Substitutions in a minibinder directed at TsaC

The target is the threonylcarbamoyl-AMP synthase TsaC from Epsilonproteobacteria.

Target sequence: MNPNLVYLVQTDTTVGFSSINDEKLSATKQRDKNQKNLKTVDSFNTLKEFTRIPKKYNKLVRNSKKSTFIYPNLSSFRVISKESHFFDFIKKFKILSSTSANKTKENFQYEYAINNSDVEVINNLGFFETTSSRIYKIGKNSLTRIR

Starting sequence of the 69-residue minibinder: GPLRPTIVPFADGQRIAARLRRALRRADRATLQYGDIEVVAERSRTLDGYLARLTRPGHLPADVFVMAN

Binding has not been measured, and every structure and outcome described here is a computed prediction.

The first step is Q14->E, in the binder's first helix, where the glutamine hydrogen bonds to the backbone of target N123 and rests against N124. The variant ranks far lower and is dropped. It cannot be placed reliably on the target, so the cause is uncertain, but a negative charge may be unwelcome beside backbone carbonyls.

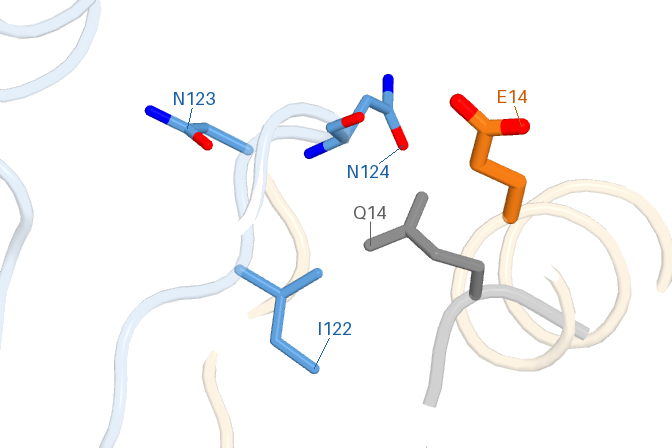
Q14->E near target I122, N123 and N124, with the old side chain gray, the new one orange and target residues blue. These views use one predicted model apiece and draw its polar contacts as dashes; the text follows the consensus of the predictions, so the two can differ.

F65->N alters the binder's fourth strand, where the phenylalanine lies against target M1, F89 and V121 and pairs its backbone with E120 and I122. The modelled interaction gets much weaker. No dependable binding arrangement emerges, probably because a small polar amide cannot cover this hydrophobic patch.

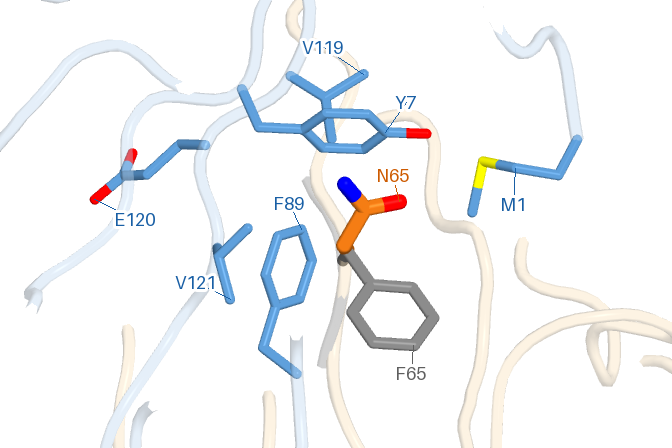
F65->N, laid onto the parent's pose, with target M1, Y7, F89 and V121.

Binder L47, a loop residue touching target M1, K92 and F93, is the site of L47->W. The substitution is predicted to be harmless but brings no gain, and leucine stays. Tryptophan meets the same residues, which suggests that its extra bulk finds nothing more to cover.

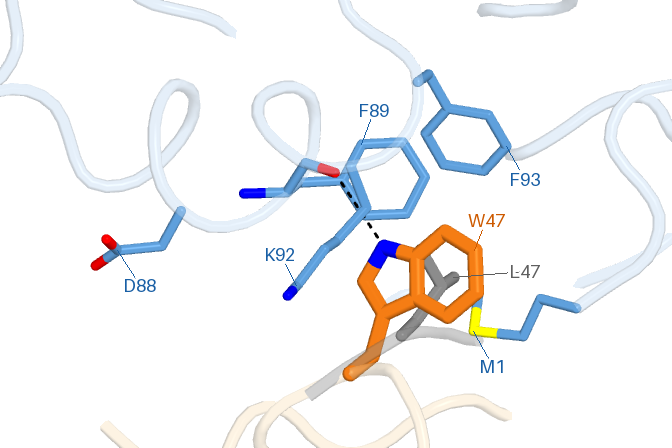
L47->W beside target M1, K92 and F93.

Q14->V replaces the binder glutamine that bonds to the backbone of target N123. The rank is essentially unchanged, and the parent sequence keeps Q14. Valine only grazes target N123 and N124, so the hydrogen bond seems dispensable here, and the glutamate's penalty more likely comes from its charge.

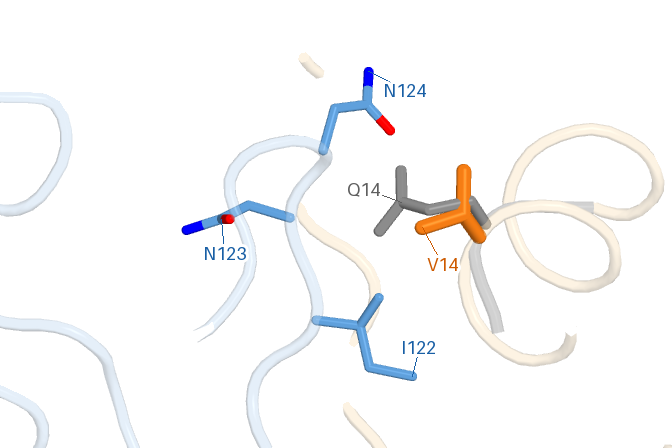
Q14->V with target I122, N123 and N124.

In the binder's third strand, L51->F changes a leucine that scarcely reaches target V119. The modelled interaction gets much stronger, and the variant becomes the parent sequence. The ring settles against target Y7 and V119, although binder F65 loses touch with target M1. The larger aromatic side chain probably fills a gap that leucine leaves open.

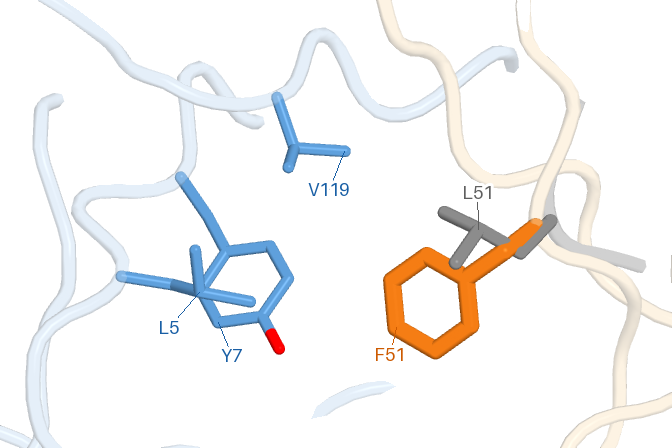
L51->F with target L5, Y7 and V119.

D63->V falls in the binder's fourth strand, where the aspartate shares a backbone hydrogen bond with target E120. This variant ranks lower and is set aside. Valine keeps the bond and adds contact with target V119, so the contacts do not explain the loss; the position may prefer a polar side chain.

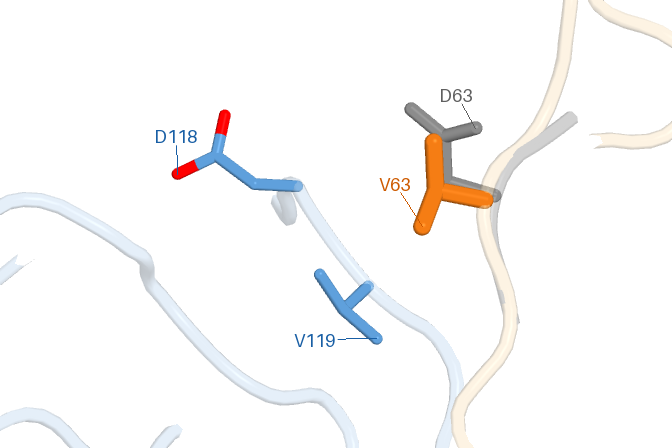
D63->V next to target D118 and V119.

The next step, P5->K, exchanges a binder loop proline that leans on target I114. It is predicted to be helpful and is carried forward. Lysine still touches I114 and also hydrogen bonds to the target backbone at I114 and S117. Its long, positively charged side chain plausibly suits the carbonyls exposed where a target helix ends.

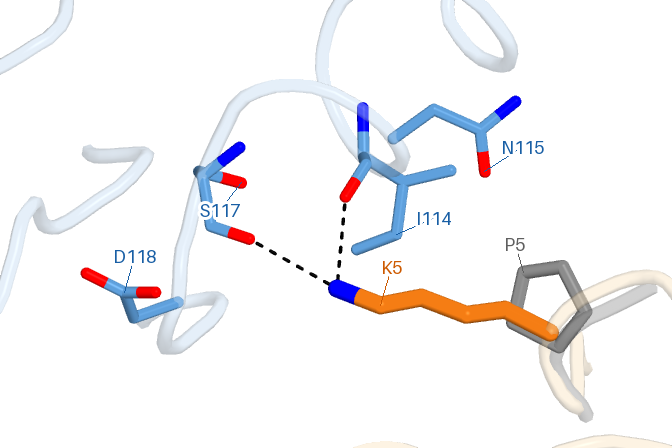
P5->K with target I114, N115, S117 and D118.

V66->M lengthens a residue of the binder's fourth strand that only brushes target I122. The modelled interaction stays about level, and valine is retained. Methionine makes fuller contact with I122 while binder M67 loses target V121, so the gain and loss may cancel.

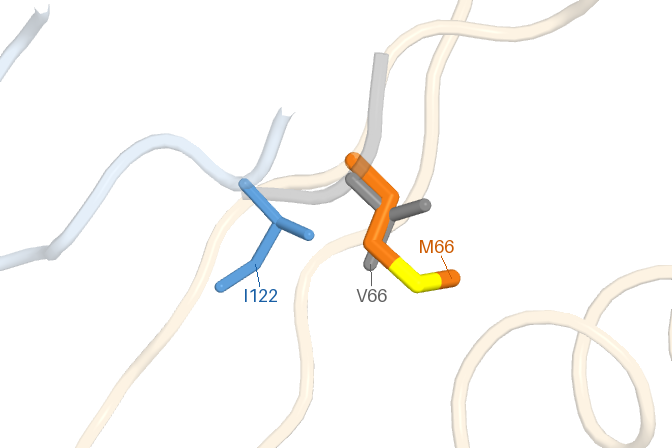
V66->M beside target I122.

With D63->S, the site is again the binder aspartate whose backbone pairs with target E120. The substitution is predicted to be harmless, without earning a place in the parent sequence. Serine preserves the pairing. Taken with the valine result, this suggests that polarity or the absence of branching matters more here than charge.

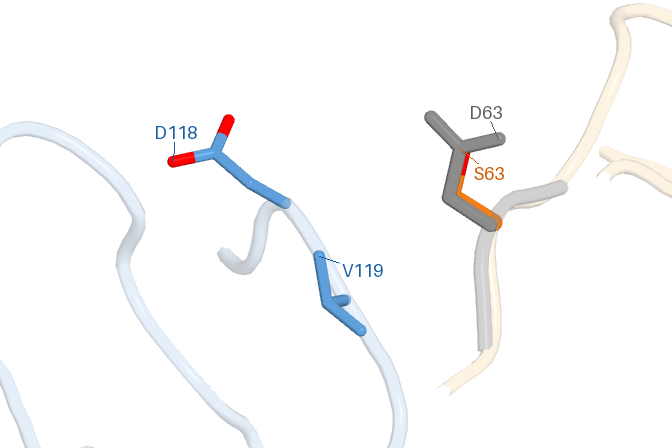
D63->S next to target D118 and V119.

F65->I replaces the binder ring that now covers target F89 and V121. The variant ranks far below the parent sequence. Isoleucine keeps the backbone pairing and touches target M1, Y7, V119 and V121, but not F89. Elsewhere, binder R4 loses a salt bridge to target E111, binder F10 and L47 lose target L125 and F93 respectively, and binder R21 gains a hydrogen bond to target N124. Since asparagine also fares badly, position 65 seems to need the reach and flat face of the ring, beyond hydrophobicity alone.

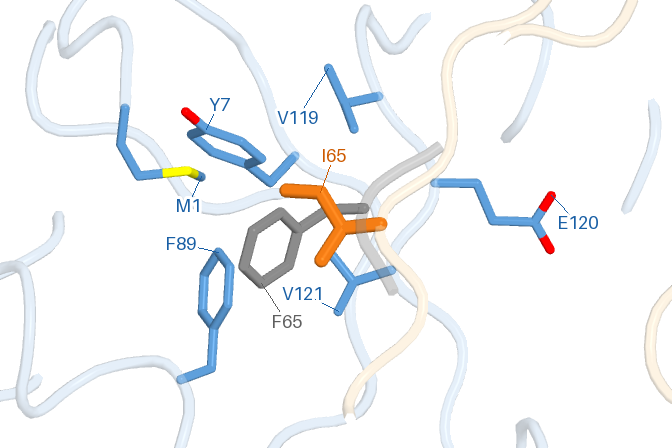
F65->I among target M1, Y7, F89, V119 and V121.

R21->W changes an arginine of the binder's first helix that has no persistent contact with the target. It is predicted to be very harmful. Tryptophan finds no lasting partner either, but binder F10 loses target L125 and G126, and binder Q14 loses its bond to target N123. New contacts from binder F51 to target M1 and binder V66 to target I122 do not compensate. The effect may be indirect, through the seating of the helix.

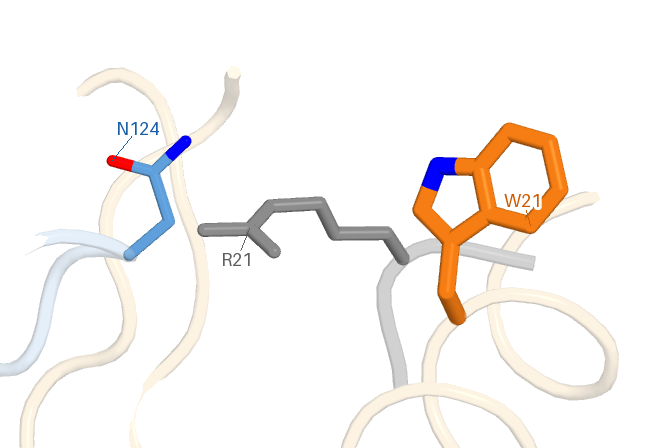
R21->W near target N124.

On the same binder helix, F10->Q replaces a ring lying against target L125 and G126. The modelled interaction gets stronger, and Q10 joins the parent sequence. Glutamine instead meets target Y110 and F127. Binder D48 also gains a salt bridge to target K92 and binder M67 reaches target N123, while binder F51 loses target V119. The slimmer side chain may fit better beside the target's aromatic rings, though the benefit could also come from these wider adjustments.

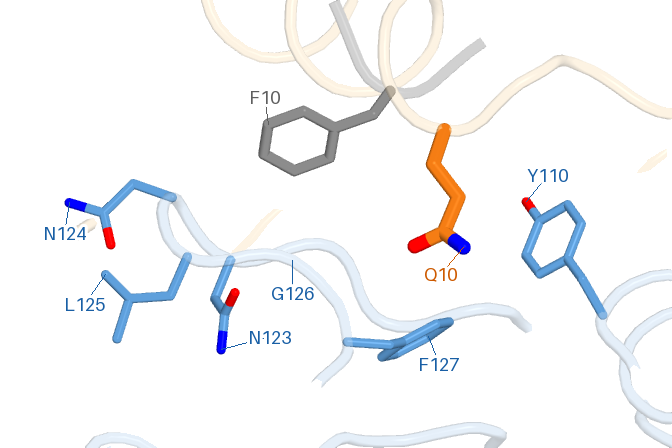
F10->Q with target Y110, L125, G126 and F127.

K5->L removes the binder lysine that bonds to the backbone of target I114 and S117. The result ranks lower, so lysine remains. Leucine holds no consistent contact with the target, presumably because its side chain has no hydrogen bond donor to anchor it there.

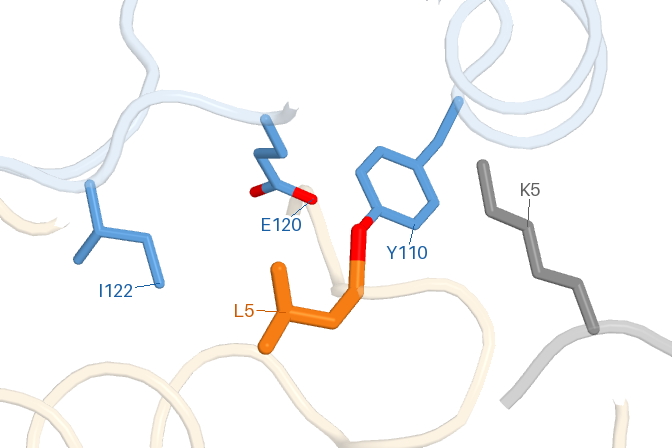
K5->L, with the old binder laid onto the new pose, and target Y110, E120 and I122.

At the binder's C-terminus, N69->D alters an asparagine that hydrogen bonds to target D88. The rank hardly moves, and the parent sequence stands. Aspartate bonds to target N124 instead, and the salt bridge from binder D48 to target K92 disappears. A flexible chain end can probably turn away from a like charge at little cost.

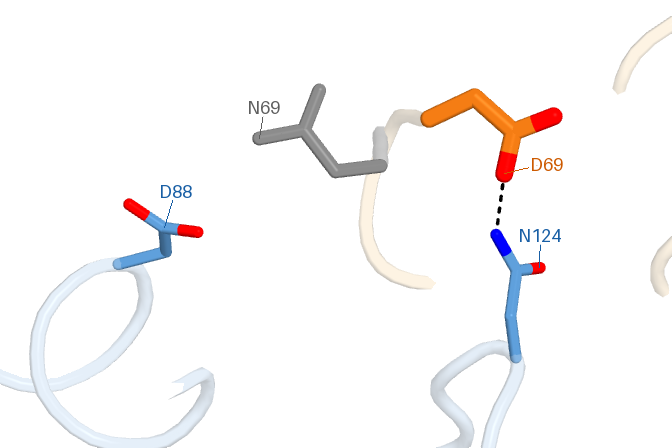
N69->D with target D88 and N124.

K5->S shortens the binder side chain that touches target I114 and bonds to the backbone there and at S117. The modelled interaction gets weaker. Serine only skims target I114 and N115, binder Q10 loses target Y110, and the binder D48 bridge to target K92 is lost. With proline and leucine also trailing lysine, the position appears to need both length and a donor group.

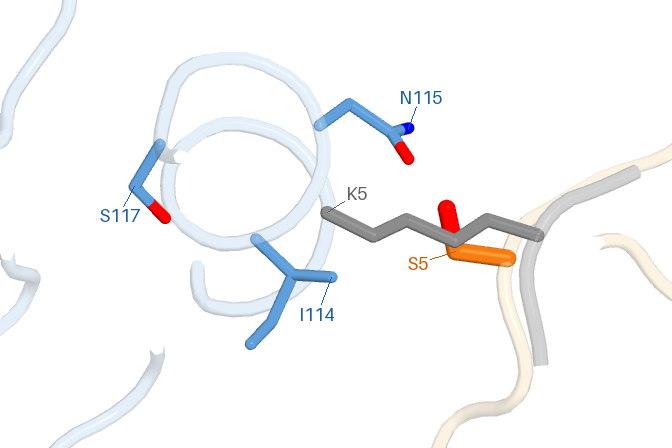
K5->S near target I114, N115 and S117.

R21->L replaces a binder arginine that, in the present parent sequence, lightly touches target I122, N123 and N124. The variant ranks much lower. Leucine makes no sustained target contact, and binder Q10 loses target Y110 while binder Q14 and M67 lose their hydrogen bond and packing, respectively, with target N123. Binder F51 regains target V119. As with tryptophan, a shifted helix is a plausible cause.

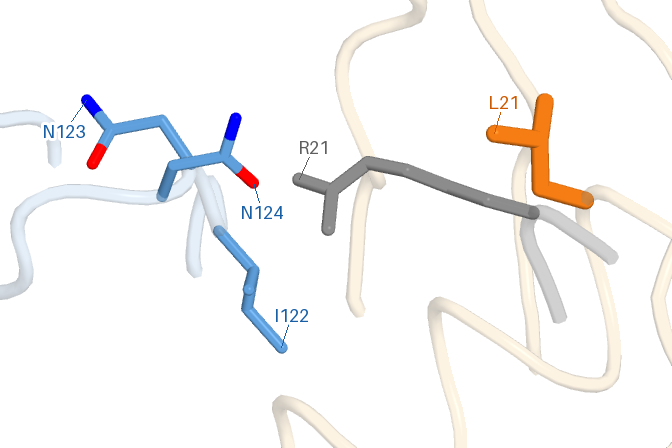
R21->L with target I122, N123 and N124.

R21->S puts a small polar residue in place of the same arginine, at the fringe of target I122, N123 and N124. This substitution is predicted to be strongly harmful. Serine has no stable target contact, and the links from binder Q10 and Q14 to target Y110 and N123 again go, although binder F51 gains target V119 and binder N69 bonds to target N124. Every replacement of R21 breaks the Q14 bond, yet Q14->V gives it up at no evident cost, so the contacts explain the penalty only in part. Arginine's length or charge may help position the whole helix.

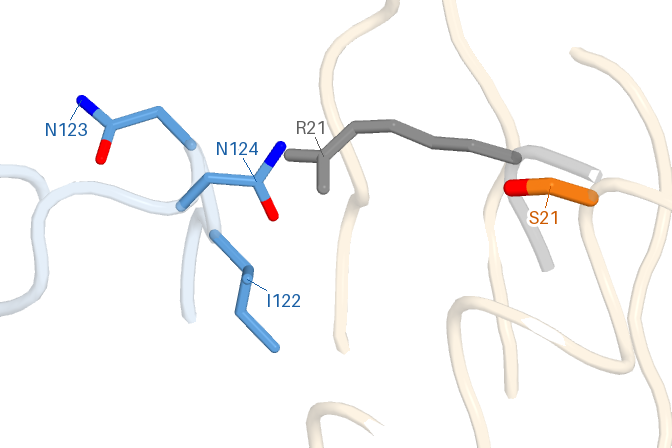
R21->S with target I122, N123 and N124.

The best design carries P5->K, F10->Q and L51->F. It ranks far higher than the starting sequence, and its interface is predicted with confidence.

Final sequence: GPLRKTIVPQADGQRIAARLRRALRRADRATLQYGDIEVVAERSRTLDGYFARLTRPGHLPADVFVMAN

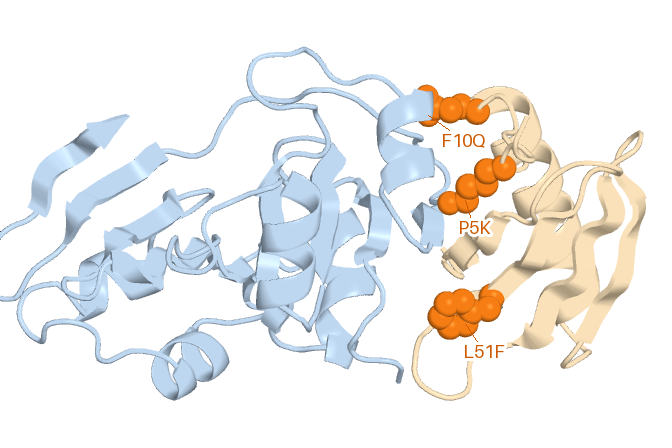
The whole final complex, with the target pale blue, the binder pale orange and the side chains that differ from the start as orange spheres.

The predictions favor a binder whose fourth strand pairs with the backbone of target E120 and I122, through positions 63, 65 and 67, and whose hydrophobic side chains cover the adjacent surface. Phenylalanine is preferred at binder position 65, over target F89 and V121, and at position 51, near target Y7, with binder L47 and M67 extending the packing. Around this core, they favor a long donor such as lysine at position 5 for the backbone of target I114 and S117, glutamine over phenylalanine at position 10 beside target Y110 and F127, a small polar residue at position 63, and arginine at position 21 despite its sparse contacts. Binder positions 47, 66 and 69 tolerate the substitutions tried. The changes to avoid, by these predictions, are a negative charge at position 14, valine at 63, a short or nonpolar side chain at 5, and the loss of either F65 or R21.